Side-chain swaps in a minibinder against RecX

The target was the regulatory protein RecX from Actinomycetes: MGDPGSAGRRSRSATPERAADREPDPYDVARTIVLRQLTMAPRSRKQLEDKLRAKGCADEVAETVLDRMSEVGLIDDQAFAGMVVRSQQATRGLGRRGIAQELRRKGVDDELIREQLDGIDDEAERDRAMELARKKMRTLQGLEYVVQQRRLAGMLARKGYSPSLVMSVVREVLQEDQVQTDD

The starting design was a 92-residue minibinder: DDDDDDDDDDDDEDDEKFDKEQWKFFLKKAPKFLKFLKKDDFSPVVKVLLPLIKKRLKQLKKNGFGDPGTQKIVKLLMKYVDEKDEEEKKKK

The two are predicted to dock like this:
């Protein structure tokens, strides 16, 4: 008997389904699109807004539906951004700049992006870059030193690590390899 | 760029596999999602969404993410979705 107070308030057009002889309620259409998108993957509000616009949803309908989904917690860009940071670090090893680019591409606003980047620990970021470089170095064995340096730096730069961090990490990894291989 | 298959359809879908963090996020949202569906009588919407939700929960169960508590929650959510799916079929 789970009737949490919704009984008897609905208009007749909300209860009986008469889809055969009328246009679908645009709010129901928009809600279906949003909820379907959320079942397929985590989404930012902007991604959902863009999807609704692409499907021809009127702006006022989209904003009403998205506001409601935010109120009930189905949309939560702060939680979404945190999840993306952890996902991208774990799966792609991105540095701060790469994470910021990915968050921006996924529609997270700049203020939330800055908050997420401020929360990244500098030591942890350096450790990730070191691990990536050491792993990459194993595939560069036997190449000229300048080629090793260039490829390590390029890989880290493409993942969005800062130039100063890239130079520091590359220098350290190459020094570690020289000590091991000279023996 | 020839639209080489990145944008095949309007009902597209980044149907990519979830990584561990994406599954954790989905699991945290799932109770709210089902509560929203149960409390708000979106009967036409529920008919469309139940198969999709069921598919996602099966994928989560198959991938084995989470500690035992998470797996128990997935099992309960699948039971709820199955019960709702039967109710919707009966409304036809």
């Amino acid at each position: 008997m789970g009737d949490p107070g919704s009984a008897g308030r609905r208009s007749r057009s909300a209860t009986p389904e008469r889809a055969a002889d009328r246009e679908p309620d645009p709010y129901d259409v928009a809600r279906t699109i949003v909820l379907r998108q959320l079942t397929m993957a985590p989404r930012s509000r902007k991604q959902l807004e863009d999807k609704l616009r692409a499907k021809g949803c009127a702006d006022e309908v989209a904003e009403t539906v998205l506001d409601r989904m935010s109120e009930v917690g189905l949309i939560d860009d702060q939680a979404f951004a945190g999840m993306v940071v952890r996902s991208q670090q774990a799966t792609r090893g991105l540095g701060r700049r790469g994470i910021a680019q990915e968050l921006r591409r996924k529609g997270v606003d700049d203020e939330l992006i800055r908050e997420q980047l401020d929360g990244i620990d500098d030591e942890a970021e350096r450790d990730r870059a070191m691990e990536l470089a050491r792993k990459k170095m194993r595939t560069l064995q036997g190449l000229e030193y300048v080629v090793q340096q260039r490829r390590l730096a390029g890989m880290l730069a493409r993942k969005g690590y800062s130039p100063s961090l890239v130079m520091s990490v590359v220098r350290e990894v190459l020094q570690e390899d020289q000590v091991q291989t000279d023996d | 760029d020839d639209d080489d298959d990145d944008d095949d359809d309007d009902d597209d879908e980044d149907d990519e596999k979830f990584d561990k963090e994406q599954w954790k996020f989905f699991l945290k949202k799932a109770p709210k999602f089902l509560k929203f569906l149960k409390k708000d009588d979106f009967s036409p919407v529920v008919k469309v969404l139940l198969p999709l939700i069921k598919k996602r929960l099966k994928q989560l169960k198959k991938n084995g993410f989470g500690d035992p508590g998470t797996q128990k929650i997935v099992k309960l959510l699948m039971k709820y979705v199955d019960e709702k799916d039967e109710e919707e079929k009966k409304k036809k």

The site on RecX was mostly helical. Its nonpolar surface included L35, M40, P42, L74, F80 and M83, accompanied by the charged R31, R36 and R86. The binder met it with helices 1 and 2 and nearby loops. All structures and binding effects described here, however plausible, were computed and not measured. Each step was compared with the reference, the best design up to that point.

Step 1. F25Q and K29R altered helix 1, where F25 lay against target P42, A79, F80 and M83, and K29 hydrogen-bonded to the backbone of target G73. The variant ranked far worse and was dropped. It could not be placed reliably on the target. Replacing a large hydrophobic ring with a polar amide was the likelier cause, although neither swap was tested alone.

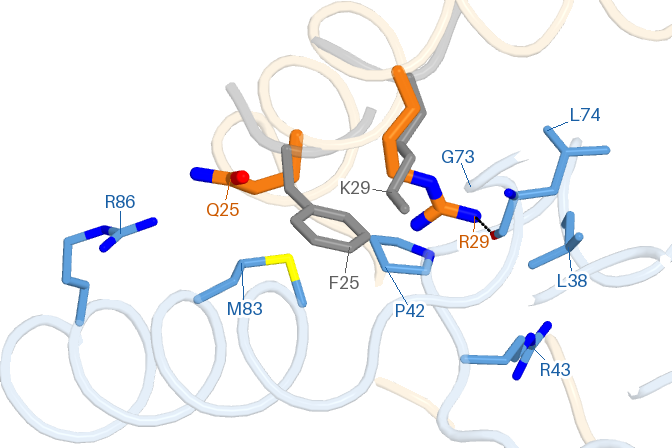
Binder swaps F25Q and K29R near target P42, G73 and M83, with old side chains gray, new ones orange and target residues blue. In every panel, a dashed line is a polar contact in that particular model; the discussion ignores those that don't recur across predictions.

Step 2. E13D and D14E exchanged acids in the binder's N-terminal loop, where E13 rested on target M40 and D14 grazed it. Predicted affinity was about unchanged, and the reference stayed. The binder shifted and neither new residue held a contact, suggesting that the old contacts mattered little.

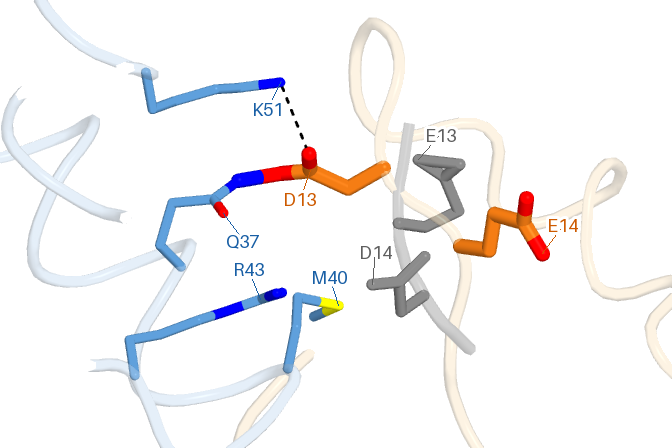
Binder swaps E13D and D14E with target Q37, M40, R43 and K51.

Step 3. D19S and F33S introduced two serines. Loop residue D19 had hydrogen-bonded to target S87 and touched T91, while F33 in helix 1 had covered target L35, T39 and L74. The pair was predicted to be severely damaging and was discarded. No dependable bound arrangement emerged. Serine was probably too small and polar for position 33, though losing D19 may have contributed.

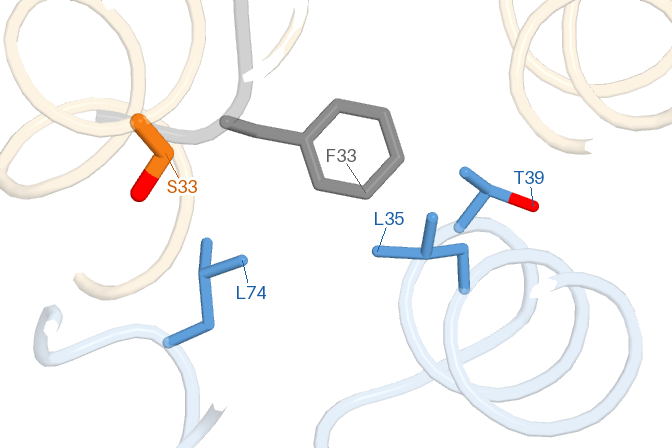
Binder swap F33S, overlaid on the earlier pose, with target L35, T39 and L74.

Step 4. D10E and D12M replaced loop residues with no lasting hold on the target. The swaps were predicted to be tolerated but brought no gain and were not kept. The pose moved, yet neither new side chain found a partner, as might be expected of a loose tail.

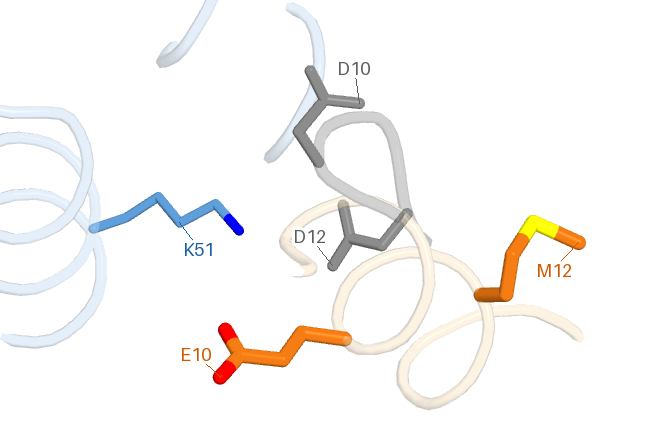
Binder swaps D10E and D12M near target K51, with the old binder overlaid on the new pose.

Step 5. K29L and F33M changed the helix 1 residues that met the backbone of target G73 and the target's L35, T39 and L74 patch, respectively. The variant ranked better and became the reference. L29 gave up the hydrogen bond and settled against target L38 and L74, while M33 kept the ring's partners. Binder V45 also reached target D28. Leucine plausibly suited these oily surroundings better than lysine, but methionine's flexibility could also have helped.

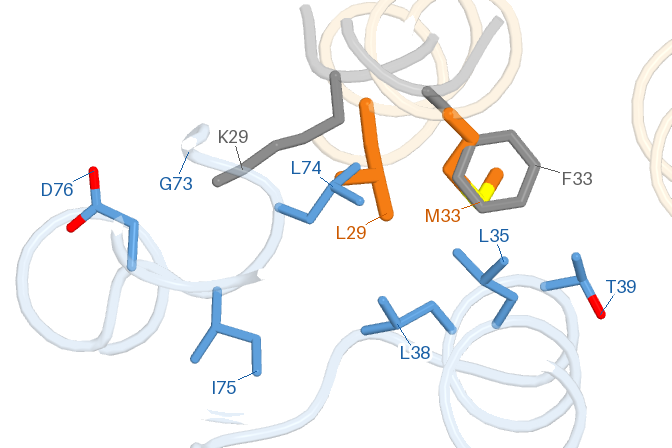
Binder swaps K29L and F33M with target L35, L38, T39 and L74.

Step 6. L29Y was paired with L52I in helix 2. L29 had touched target L38 and L74, and L52 target R36 and T39. Predicted affinity decreased, so the reference stood. I52 kept the same partners, whereas Y29 left target L74 for P42 and hydrogen-bonded to the backbone of target L38 and A41. Binder F26 and K32 gained contacts, but Q22, V45 and V48 lost some. The bulkier ring may have disturbed the fit more than its hydrogen bonds repaid.

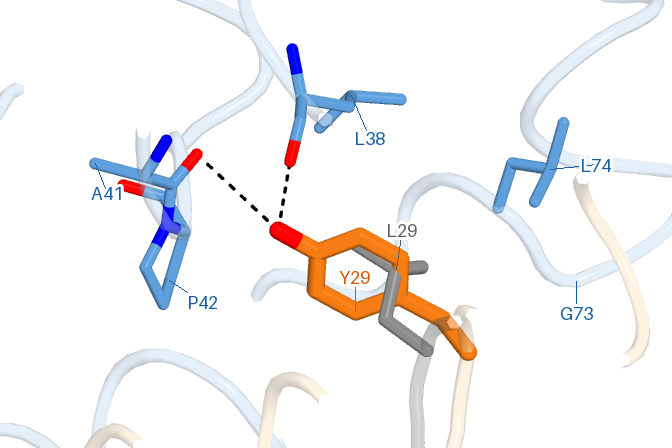
Binder swap L29Y with target L38, A41, P42 and L74.

Step 7. E21D and R56I affected both helices. E21 had formed a salt bridge with target R86, and R56 had hydrogen-bonded to the backbone of target T39 and M40. The swaps were predicted to weaken binding and were set aside. In the shifted pose, D21 retained the salt bridge, but I56 made no stable contact. Isoleucine's side chain cannot donate hydrogen bonds, which made position 56 the more probable source of the loss.

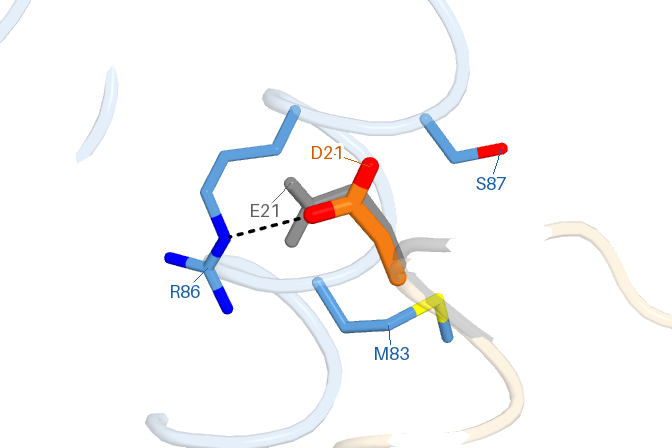
Binder swap E21D with target M83, R86 and S87.

Step 8. F26Y and K32F changed helix 1 at the margins of the interface, where F26 brushed target L38 and T39, and K32 brushed target G73 and L74. This design ranked far worse and was rejected. Y26 pressed on target T39, and F32 on target G73 and L74. Meanwhile, binder M33 traded target L35 for L38, binder F18 lost target M40, and binder Q22 lost target P42. Added bulk may have displaced more useful contacts.

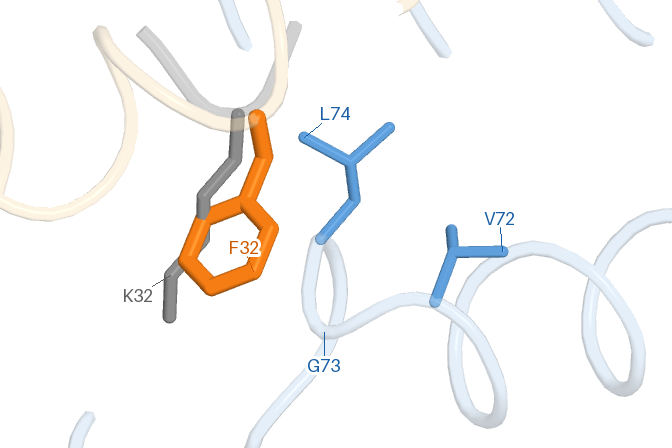
Binder swap K32F with target V72, G73 and L74.

Step 9. D5T changed a tail residue with no regular partner, and I53R a helix 2 residue that only skimmed target T39. Predicted affinity fell sharply, leaving the reference in place. Neither new residue engaged the target. The binder moved, gaining some contacts but parting M33 from target L74 and L52 from target R36. Arginine may have upset the binder's own packing, although the contacts did not establish a cause.

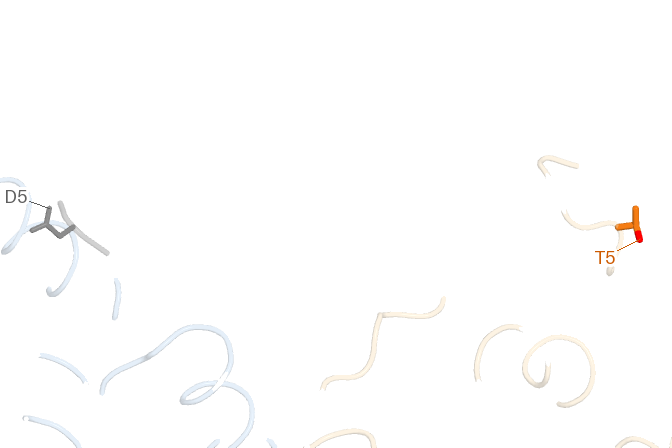
Binder swap D5T, with the old binder overlaid on the new pose and no target residue close enough to draw.

Step 10. F42Y altered a loop residue lying on target R31, and L52H a helix 2 residue lying on target R36 and T39. Together they were predicted to be advantageous, and both entered the reference. Each kept its partners. Binder L49 gained target T32, while binder R56 ceased to pack against target M40. Rings with polar groups may have suited these arginine-bearing surfaces, but the two effects could not be separated.

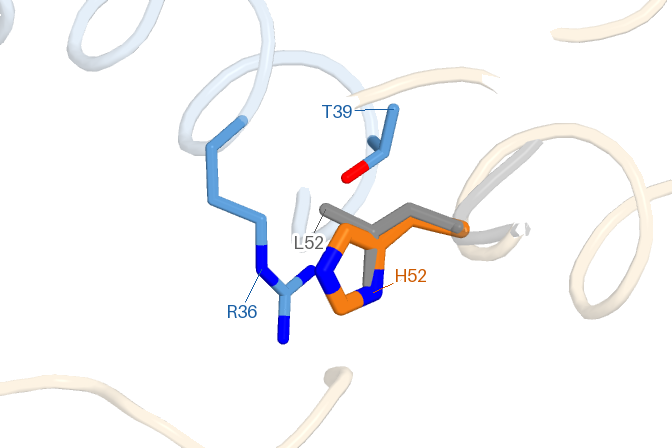
Binder swap L52H with target R36 and T39.

Step 11. F36Y and L49I came next. F36 in helix 1 had contacted target R31, L35, M69, V72 and L74, and L49 in helix 2 had contacted target T32, L35 and R36. The pair was predicted to strengthen binding and was carried forward. Y36 added a hydrogen bond to target R31 and kept every partner except V72, while I49 preserved the leucine's contacts. Binder V45 reached target R31, and binder K39 no longer sat near the like-charged target R68. The added bond and reduced repulsion were plausible reasons, though neither swap was isolated.

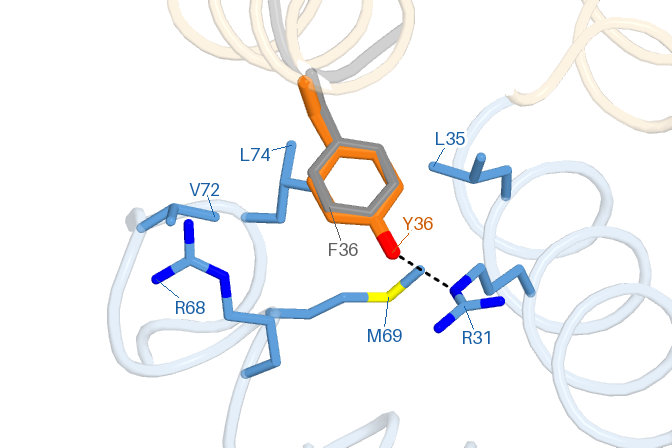
Binder swap F36Y with target R31, L35, M69 and L74.

Step 12. D15L and Y42N changed two loop residues. D15 had formed a salt bridge with target R36, and Y42 by now both leaned on and hydrogen-bonded to target R31. The result ranked worse and was not adopted. L15 turned to target M40, N42 bonded to target D28 instead of R31, and binder E16 lost its backbone hydrogen bond with target M40. The new contacts apparently did not make up for those surrendered.

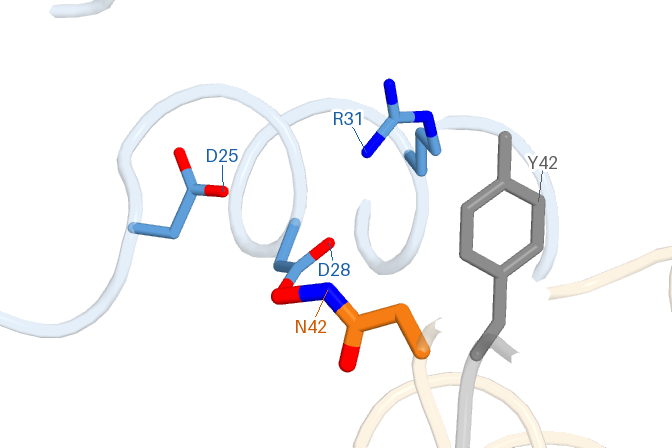
Binder swap Y42N with target D25, D28 and R31.

Step 13. S43D in helix 2 and M78L in helix 3 replaced residues that made no consistent contact with the target. The ranking hardly moved, and the reference was retained. Both new residues also stayed clear of the target, which probably explained the result, although binder K39 again approached target R68.

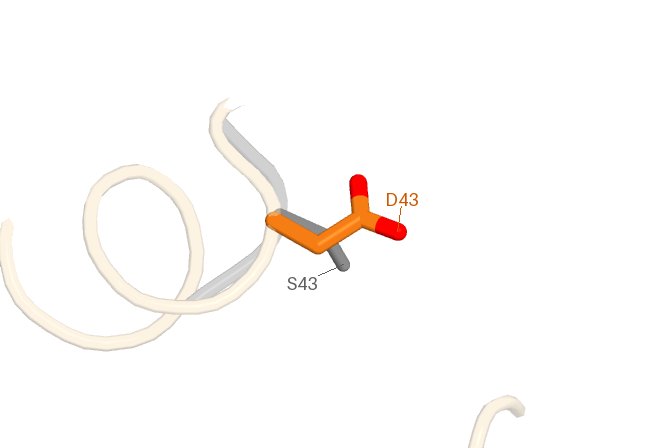
Binder swap S43D, with no target residue close enough to draw.

Step 14. D11E in the tail and L76A in helix 3 also involved residues without steady target partners. They were predicted to be tolerated, with no benefit to justify a new reference. E11 only grazed target R36 and K55, presumably too lightly to matter, and A76 remained off the interface.

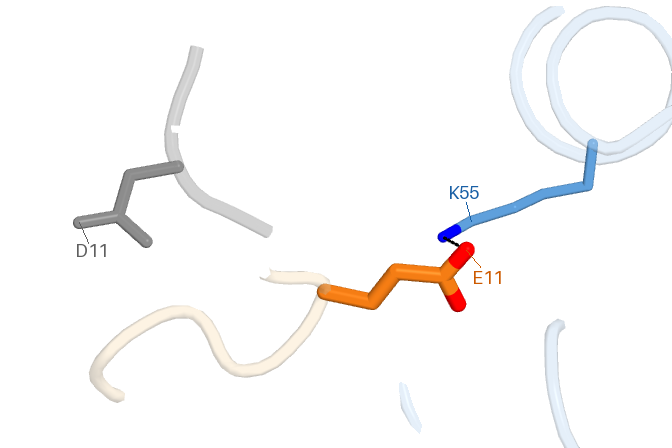
Binder swap D11E near target K55, with the old binder overlaid on the new pose.

Step 15. F25M and I49P replaced the ring lying on target P42, A79, F80 and M83 and the isoleucine lying on target T32, L35 and R36. Predicted affinity decreased, and neither swap was kept. The binder shifted, M25 lost target A79, and P49 retained only target L35. Reduced coverage and proline's tendency to disrupt helices could both have contributed.

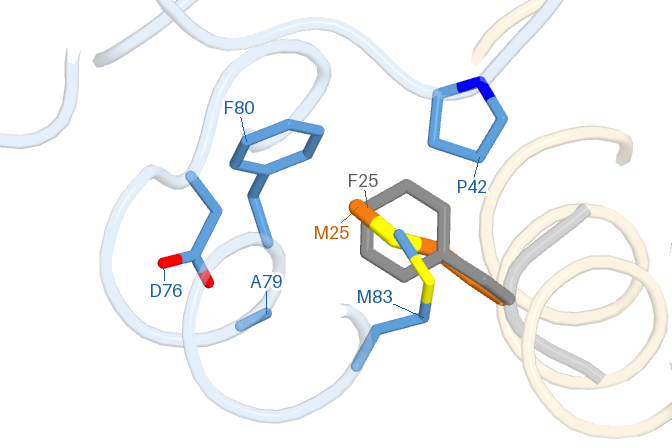
Binder swap F25M with target P42, A79, F80 and M83.

The best design was that of step 11, which carried K29L, F33M, F36Y, F42Y, L49I and L52H. It ranked far better than the start, and its interface was predicted with confidence.

Its sequence was: DDDDDDDDDDDDEDDEKFDKEQWKFFLKLAPKMLKYLKKDDYSPVVKVILPHIKKRLKQLKKNGFGDPGTQKIVKLLMKYVDEKDEEEKKKK

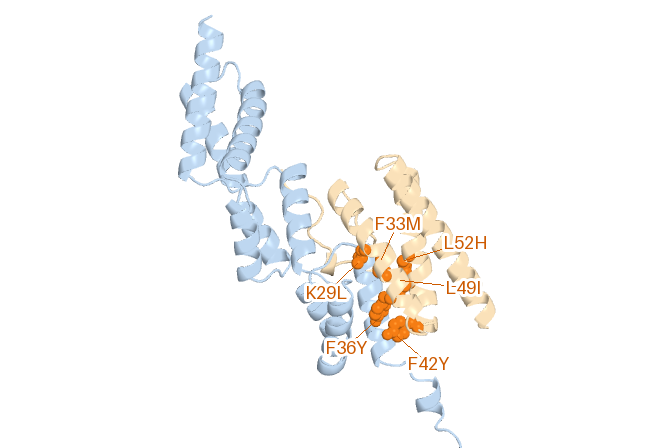
The final complex, with the target pale blue, the binder pale orange and side chains that differ from the start as orange spheres.

Against this target, the predictions favored a hydrophobic face on binder helix 1: phenylalanine at 25 for the target patch around P42 and F80, leucine at 29 for target L38 and L74, and methionine at 33 for target L35, T39 and L74. Isoleucine at 49 extended that face onto helix 2. Beside the target's arginines, they favored polar rings, with binder Y36 and Y42 at R31 and binder H52 at R36. The preferred design also had binder acids D15 and E21 facing target R36 and R86, and binder R56 bonding to the target backbone.

Because swaps came in pairs, the lessons for single positions remained inferences. The predictions disfavored designs with smaller polar residues at binder positions 25, 33 or 42, new aromatic bulk at 29 or 32, proline at 49, arginine at 53 or isoleucine at 56. Swaps at tail positions 10 to 14 and in helix 3 made little predicted difference.